# Fitting a minibinder to a DUF5666 protein

The target is a DUF5666 domain-containing protein from Pseudomonadota, possibly a single domain of it. The binding site combines an N-terminal helix, a short helix farther along the chain, and neighbouring loops.

Target sequence: MAASLAVLMAAPAGAHHSAAQFDFSTPVTLTGKVKRIRMANPHMRLVLEITDDKRGTRDVEFEGHSLNNFYRSGWRPDMIKVGDRIELRVAPRRDGEDGGYVTGVKTADGQEFGTGTTQRDAESGR

Starting binder, 72 residues: MTLAERYVEALARFAEERGDEESRYAFEMFRISVEVAPEQAEELLRRVLELTGGDIERVARALYEYYRAYDQ

The predicted pose of the binder on its target:
């Protein structure tokens, strides 16, 4: 029972992601075209093509909470597809490099979901 | 049909028979995982089958515990 879960949880090696590398106190909003999405545990990955005046057009990868967390927040498989233009709310990297941690998504048709409640849960000690 | 797809069907039948929240959650999350992350879902299933011997009630319980651990 409990031993079975521990074995399952031990196999993924990349579970040490820390909130420390991202600044959740100064979220930013970005828009871009979805180039790749991978909804998985322990973390989802999302690549957007982003264009801005300062750095031009480039592909930027973002990290987010688990598949399970996104599903509970309202995400469903057909909501984000390659080629879609979406809006992200992101906790940016503290080192100022491209990327960040997804704290919200808004689709072109106005649906919103993401991990904003997880931020508050972590801050409350939950 | 892949092994994971066969277990999606088996989990669906089991969840319908049991009617409880845990087996429905295990089914739903595994089904979604097979759709969006099939390689990870297949790896997870293989490991679950090693632990459980393939008994569908034990498979559902192991998957429930696995997916519940990612609910934050």
């Amino acid at each position: 029972m409990a031993a079975s879960l521990a074995v399952l949880m031990a196999a993924p090696a990349g579970a040490h992601h820390s909130a420390a590398q991202f600044d959740f106190s100064t979220p930013v909003t970005l828009t871009g075209k979805v180039k790749r999405i991978r909804m998985a545990n322990p973390h989802m990955r999302l690549v957007l093509e982003i264009t801005d005046d300062k750095r031009g057009t480039r592909d930027v990868e973002f990290e987010g909470h688990s598949l399970n967390n996104f599903y509970r927040s309202g995400w469903r498989p057909d909501m984000i597809k390659v080629g879609d233009r979406i809006e992200l709310r992101v906790a940016p990297r503290r080192d100022g490099e491209d990327g960040g941690y997804v704290t919200g998504v808004k689709t072109a048709d106005g649906q919103e979901f993401g991990t904003g409640t997880t931020q508050r849960d972590a801050e409350s000690g939950r | 049909m892949t092994l994971a797809e066969r277990y999606v069907e088996a989990l669906a039948r089991f969840a319908e028979e049991r009617g409880d929240e845990e087996s429905r959650y295990a089914f739903e999350m595994f089904r979604i995982s097979v759709e969006v992350a099939p390689e990870q879902a297949e790896e997870l299933l293989r490991r679950v089958l090693e632990l459980t011997g393939g008994d569908i009630e034990r498979v559902a319980r192991a998957l429930y515990e696995y997916y519940r651990a990612y609910d934050q």

At the outset, binder helix 2 lies against the target's Leu67, Asn68, Tyr71, Trp75 and Pro77. Helices 3 and 4 reach the target's Leu5, Leu8, Met9 and Asn41. All structures and binding effects here are computed, not measured. Mutations are always in the binder, and each candidate is compared with the parent, the best design so far.

## Helix 2 and the helices beside it

Is binding impaired by E28D, Q40K and L51W?

Result: Yes, it is predicted to be impaired. In the parent, Glu28 hydrogen-bonds to target Tyr71, Gln40 bonds to the backbone of target Asn41, and Leu51 rests on target Ser4 and Leu8. A shorter acid, a new charge or a bulky ring could disturb these, but the candidate cannot be placed reliably enough to tell.

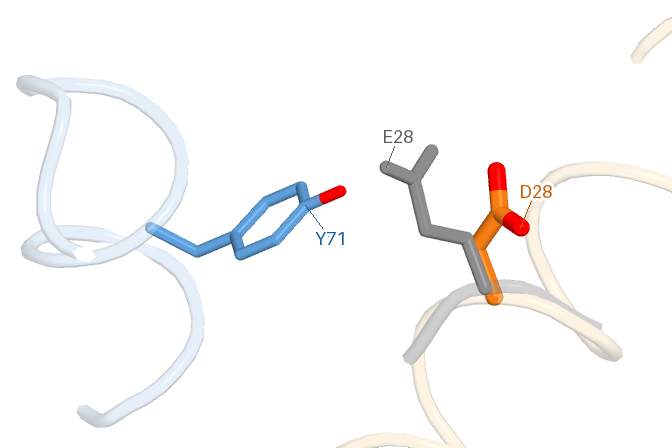
E28D near target Tyr71, with the old side chain in gray, the new one in orange and target residues in blue. In every panel, a dashed line is a polar contact in that particular model; the text goes by what most predictions agree on, which may be fewer bonds.

Should L51M, A62S and Y66F be considered a gain-of-binding combination?

Result: No, the predicted effect is neutral. The parent's Leu51 and Tyr66 lie against target Leu8, which Ala62 only grazes. The substitutions are chemically mild, but this pose is also uncertain, so the new contacts are unknown. The parent stays.

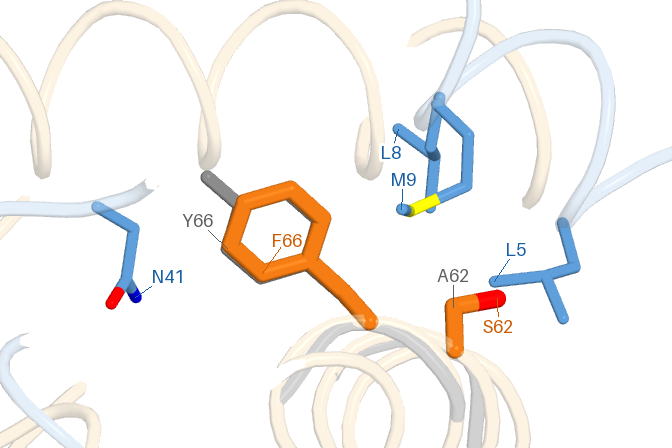
Y66F and A62S, laid onto the parent's pose, with target Leu5, Leu8, Met9 and Asn41.

If E35R went into the binder, would the complex be more or less stable?

Result: About equally stable, in the model. Arginine keeps the contact with target Pro77 and replaces a like-charge pairing with a salt bridge to target Asp78. However, binder Ile32 loses target Leu67, which may offset the benefit, and exposed salt bridges often contribute little. The mutation is not kept.

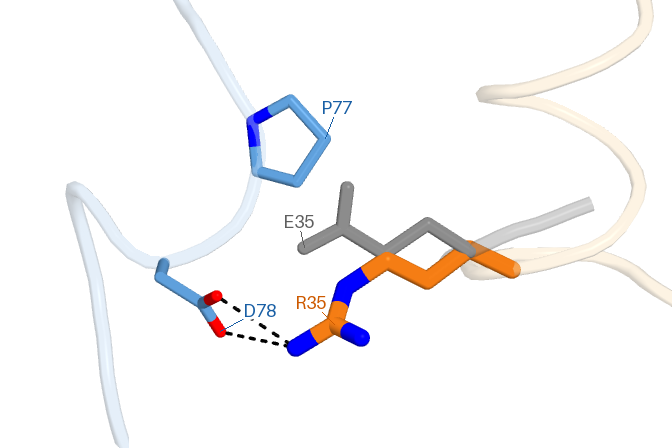
E35R beside target Pro77 and Asp78.

After V36F, how well does this binder bind?

Result: Probably better than before, by prediction. Valine touches target Leu67, Trp75 and Pro77. Phenylalanine gives up Leu67 but keeps the other two and reaches target Ile37 and Met39, while binder Ala37 gains target Arg38 and Ala40. The larger ring plausibly covers more of this hydrophobic patch. This candidate becomes the parent.

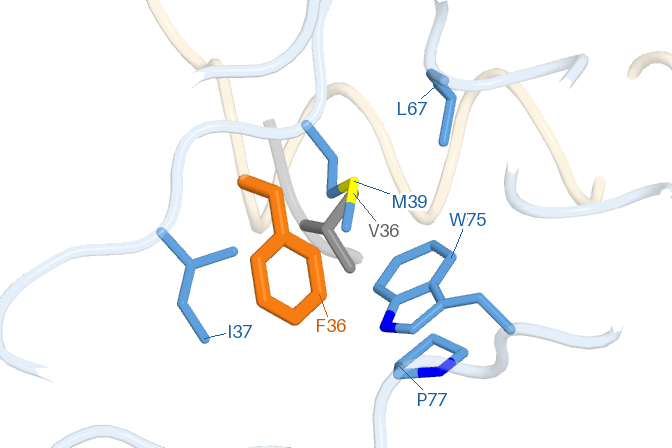
V36F among target Ile37, Met39, Leu67, Trp75 and Pro77.

With A4G, Y25F and E35R, in which direction does binding move?

Result: Upward: predicted binding improves. Position 25 trades its hydrogen bond to target Asn68 for packing against target Arg72, and Arg35 again pairs with target Asp78. Position 4 has no lasting contact either way. Since E35R was neutral alone in an earlier parent, its salt bridge cannot simply take the credit. All three mutations carry forward.

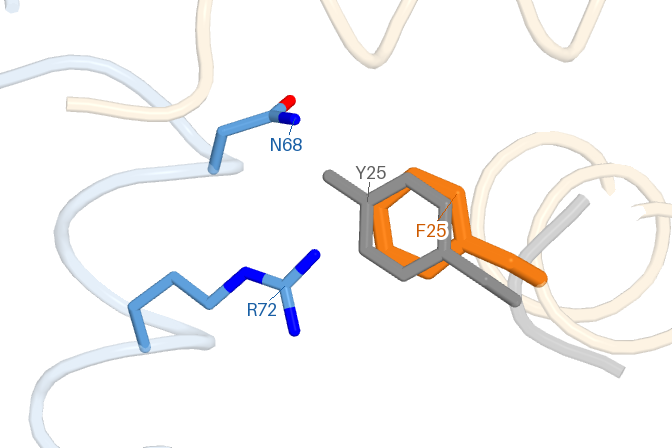
Y25F with target Asn68 and Arg72.

Is the binder worse than its parent after I32V, S33E and F36V?

Result: No, it is predicted to bind better. Ser33 only brushed target Leu67, whereas Glu33 lies against Leu67 and Ala40 and hydrogen-bonds to the Asn41 backbone. Both valines touch less than their predecessors, though each keeps target Trp75, and binder Phe25 and Glu28 gain contacts with target Tyr71. Smaller side chains may let the helix settle differently, so the value of a ring at 36 seems to depend on its neighbours. This is the new parent.

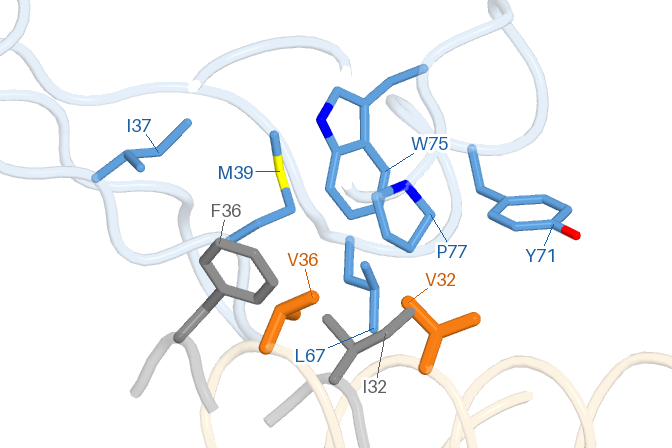
F36V and I32V with target Ile37, Met39, Leu67, Tyr71, Trp75 and Pro77.

## Helix 3 and the target's N-terminal helix

Does E43R impair binding?

Result: Yes, the predicted loss is large. Neither glutamate nor arginine holds a contact with the target here, yet binder Phe25 loses target Tyr71 and Arg72, and Glu33 loses target Ala40. The effect appears indirect, and the contacts do not reveal its cause. The parent stays.

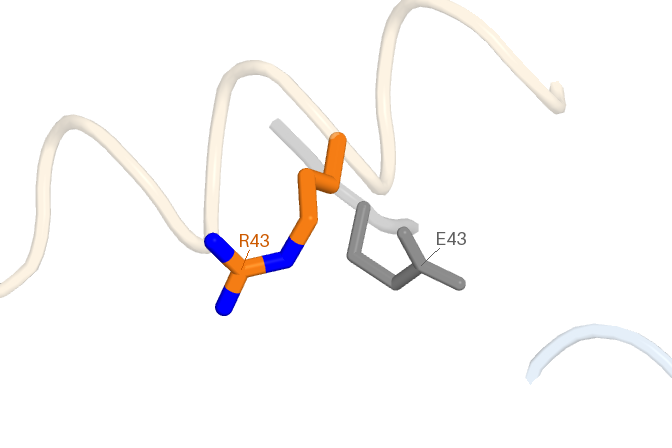
E43R, with no target residue close enough to be drawn.

Do F27L, E43R and R47A make a gain-of-binding variant?

Result: Yes, it is predicted to gain binding. Arg47 only skimmed target Leu8, while Ala47 sits against Leu8 and Met9. Arg43 now reaches Met9, and binder Leu44 and Val48 gain target Leu5. Position 27 stays out of contact. Removing Arg47 may admit the hydrophobic target helix and spare Arg43 a like-charged neighbour one turn away, although F27L could also contribute. All three are kept.

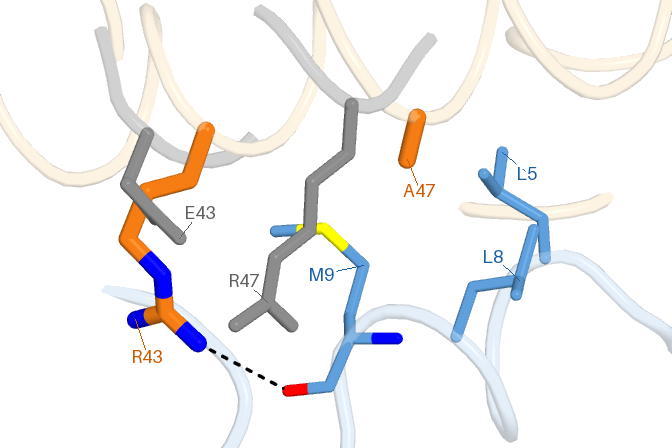
R47A and E43R with target Leu5, Leu8 and Met9.

## Helices 1 and 4

Would V8E, E9R and I56L make the complex more or less stable?

Result: It is predicted to be about equally stable. None of these positions keeps a contact with the target before or after, which probably explains why even a charge reversal passes unnoticed. The parent stays.

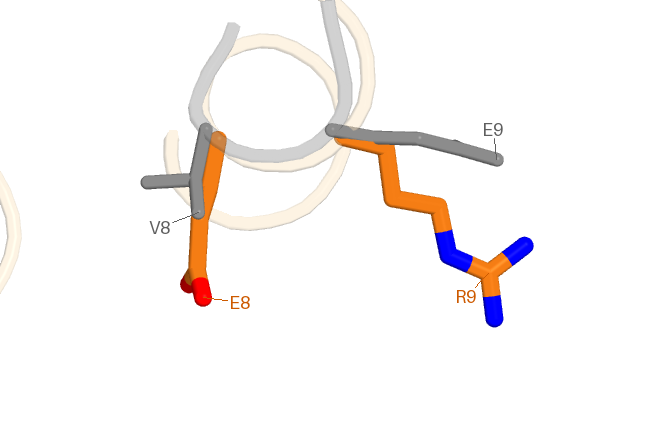
V8E and E9R, with no target residue near enough to appear.

How well does the binder bind after V8E, E17R and R61V?

Result: Probably about as well as before, according to the model. These positions also lie off the interface, and a new contact between binder Ala62 and target Met1 brings no evident benefit. The mutations are set aside.

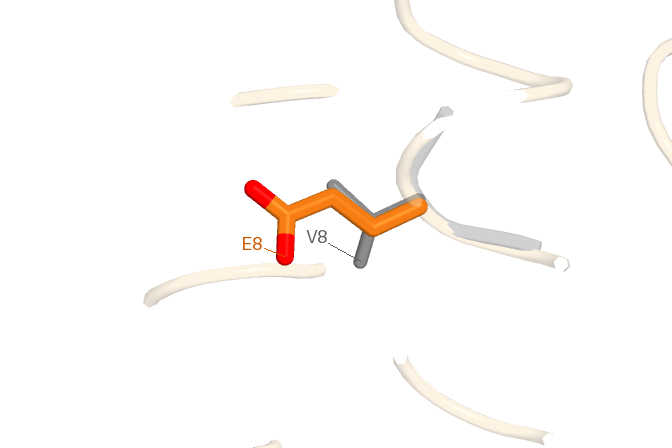
V8E, with no target residue within drawing range.

## Helices 2 and 4 around target Asn68

For F25W, A62I and R68W, what is the direction of any change in binding?

Result: Downward: predicted binding deteriorates sharply. Phe25 fits against target Asn68, Tyr71 and Arg72, but tryptophan only grazes Asn68, suggesting that it is too large for the spot. Binder Ile62 makes glancing contacts, and binder position 68 makes no lasting ones. Glu33 also loses its bond to target Asn41. The blame cannot be apportioned, and the parent stays.

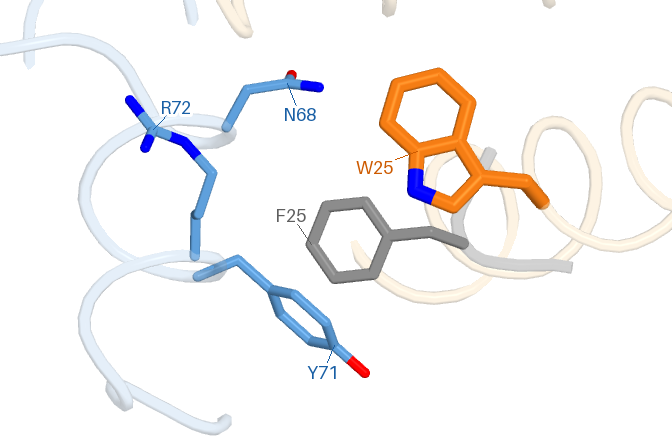
F25W with target Asn68, Tyr71 and Arg72.

Do E33Q, A62N and Y70D leave a worse binder than the parent?

Result: Yes, a far worse one is predicted. Tyr70 spans target Asn41, Pro42, Ser66 and Asn68, with a backbone hydrogen bond to Ser66, whereas aspartate retains only Asn41. Gln33 keeps target Leu67 but loses Ala40 and the Asn41 bond, and Asn62 drops a faint contact with target Leu5. Binder Gln40 loses its Asn41 bond too, so a loosened hold on that loop is a likely cause. Nothing is kept.

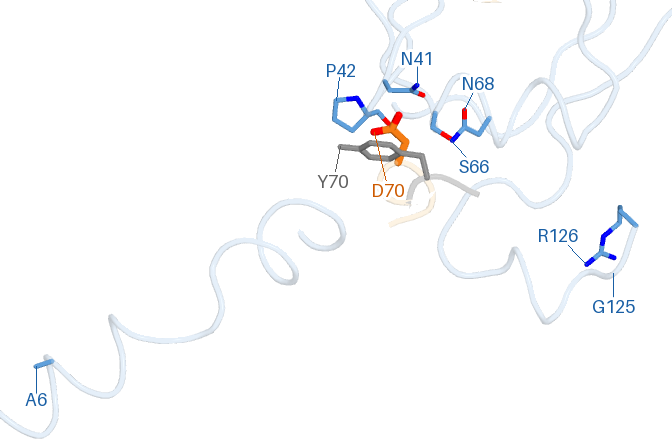
Y70D with target residues including Asn41, Pro42, Ser66 and Asn68.

Is binding impaired by V32A, A47L and R58M?

Result: Yes, severely, in the prediction. Ala32 keeps target Tyr71 and picks up Pro77, but loses Leu67 and Trp75. Leu47 loses alanine's contacts with target Leu8 and Met9, and Met58 no longer brushes target Met1. Binder Phe25 comes away as well. Too little bulk at 32 and too much at 47 could each be responsible. The parent stays.

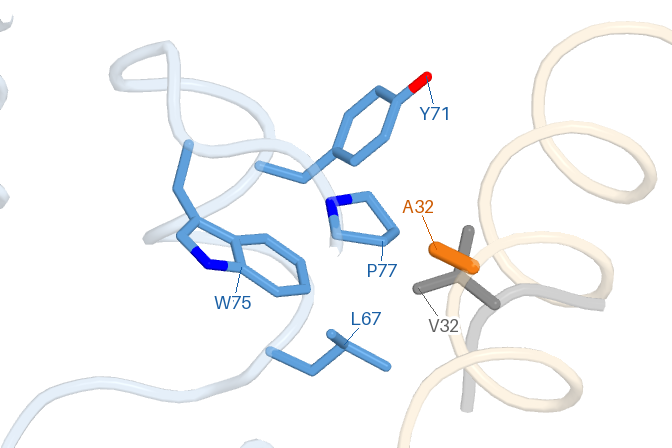
V32A with target Leu67, Tyr71, Trp75 and Pro77.

Should E21R, Y67F and Y70L count as a gain of binding?

Result: No, the candidate is predicted to lose binding. Glu21 forms a salt bridge with target Arg72, which the like-charged Arg21 cannot. Binder Phe67 and Leu70 preserve their predecessors' contacts, including backbone bonds to target Asn68 and Ser66. The lost charge pair is thus a natural suspect, though binder Glu33 and Gln40 also slip off target Ala40. The candidate is dropped.

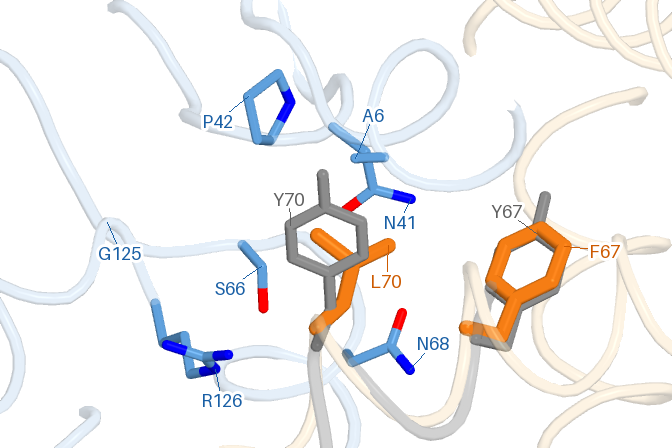
Y70L and Y67F with target residues including Asn41, Pro42, Ser66 and Asn68.

With F25Y, A37I and Y66E, would the complex be more or less stable?

Result: Much less stable, as modelled. Binder Tyr66 covers target Leu5, Met9 and Asn41, while glutamate holds none of them, as might be expected of a charge facing a largely hydrophobic surface. Tyr25 regains its bond to target Asn68 but gives up the packing on Tyr71 and Arg72. Ile37 makes firmer contact than alanine, against target Arg38 and Ala40, yet binder Glu33 loses its Asn41 bond. The parent stays.

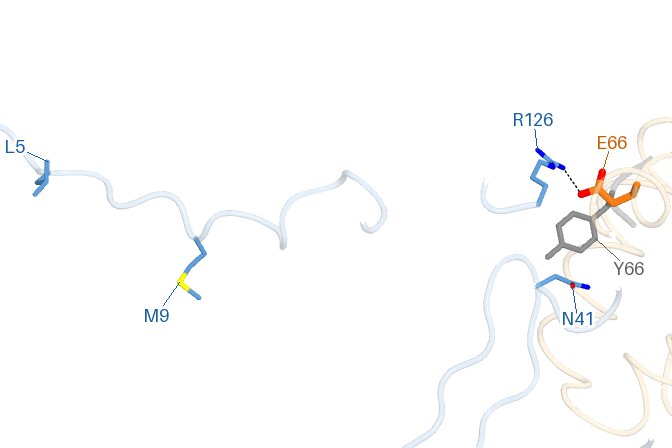
Y66E with target Leu5, Met9, Asn41 and Arg126.

After E28D, M29L and Q72A, how well does this binder bind?

Result: Probably far less well than before, by prediction. Glu28 packs against target Tyr71 and hydrogen-bonds to it, but the shorter aspartate hardly reaches it. Leu29 retains target Leu67, Asn68 and Tyr71, and Ala72 retains target Arg126. E28D shows the clearest loss and appears in both this and the first candidate, although it is never tested alone. These mutations are dropped too.

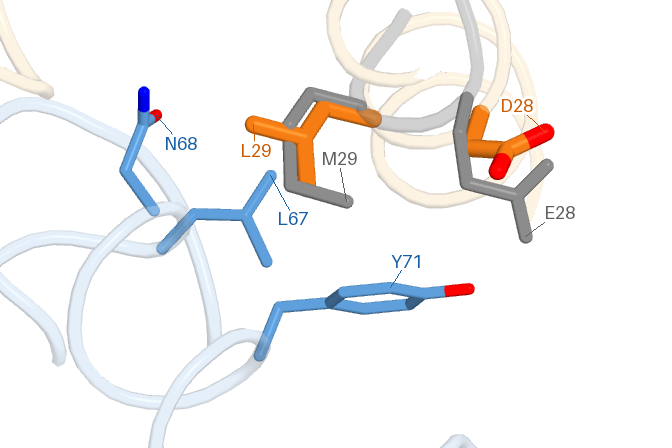
M29L and E28D with target Leu67, Asn68 and Tyr71.

## The interface as a whole

The best design carries A4G, Y25F, F27L, I32V, S33E, E35R, E43R and R47A, with position 36 back at valine. Its interface is modelled with confidence, and it is predicted to bind far better than the starting binder.

Final sequence: MTLGERYVEALARFAEERGDEESRFALEMFRVEVRVAPEQAERLLRAVLELTGGDIERVARALYEYYRAYDQ

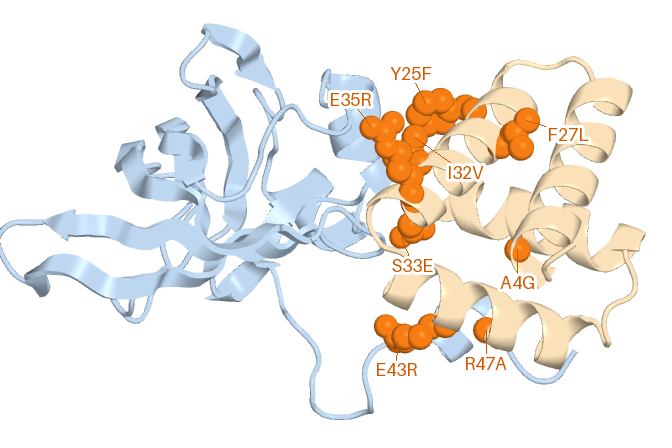
The final complex, with the target in pale blue, the binder in pale orange and side chains that differ from the start as orange spheres.

What does this target want? Most of the evidence comes from grouped mutations, so preferences at single positions are inferences. Along helix 2, the predictions favor a hydrophobic strip of Phe25, Met29, Val32 and Val36 over the target's Leu67, Tyr71 and Trp75. Long polar side chains border it: Glu21 pairs with target Arg72, Glu28 reaches Tyr71, and Glu33 joins Gln40 in bonding to the Asn41 backbone. Arg35 complements target Asp78, though it shows no benefit alone.

Against the target's Leu5, Leu8 and Met9, the predictions favor a small residue at binder position 47, with hydrophobic Leu44, Val48 and Tyr66 around it. Tyr70 supplies a large side chain beside target Pro42 and Asn68.

They argue against acids at binder positions 66 and 70, a positive charge at 21, tryptophan at 25, shortening Glu28 or Val32, and enlarging Ala47. Above all, they favor judging a mutation with its neighbours: Arg43 is predicted to be very costly alone, yet belongs to the best design alongside Leu27 and Ala47.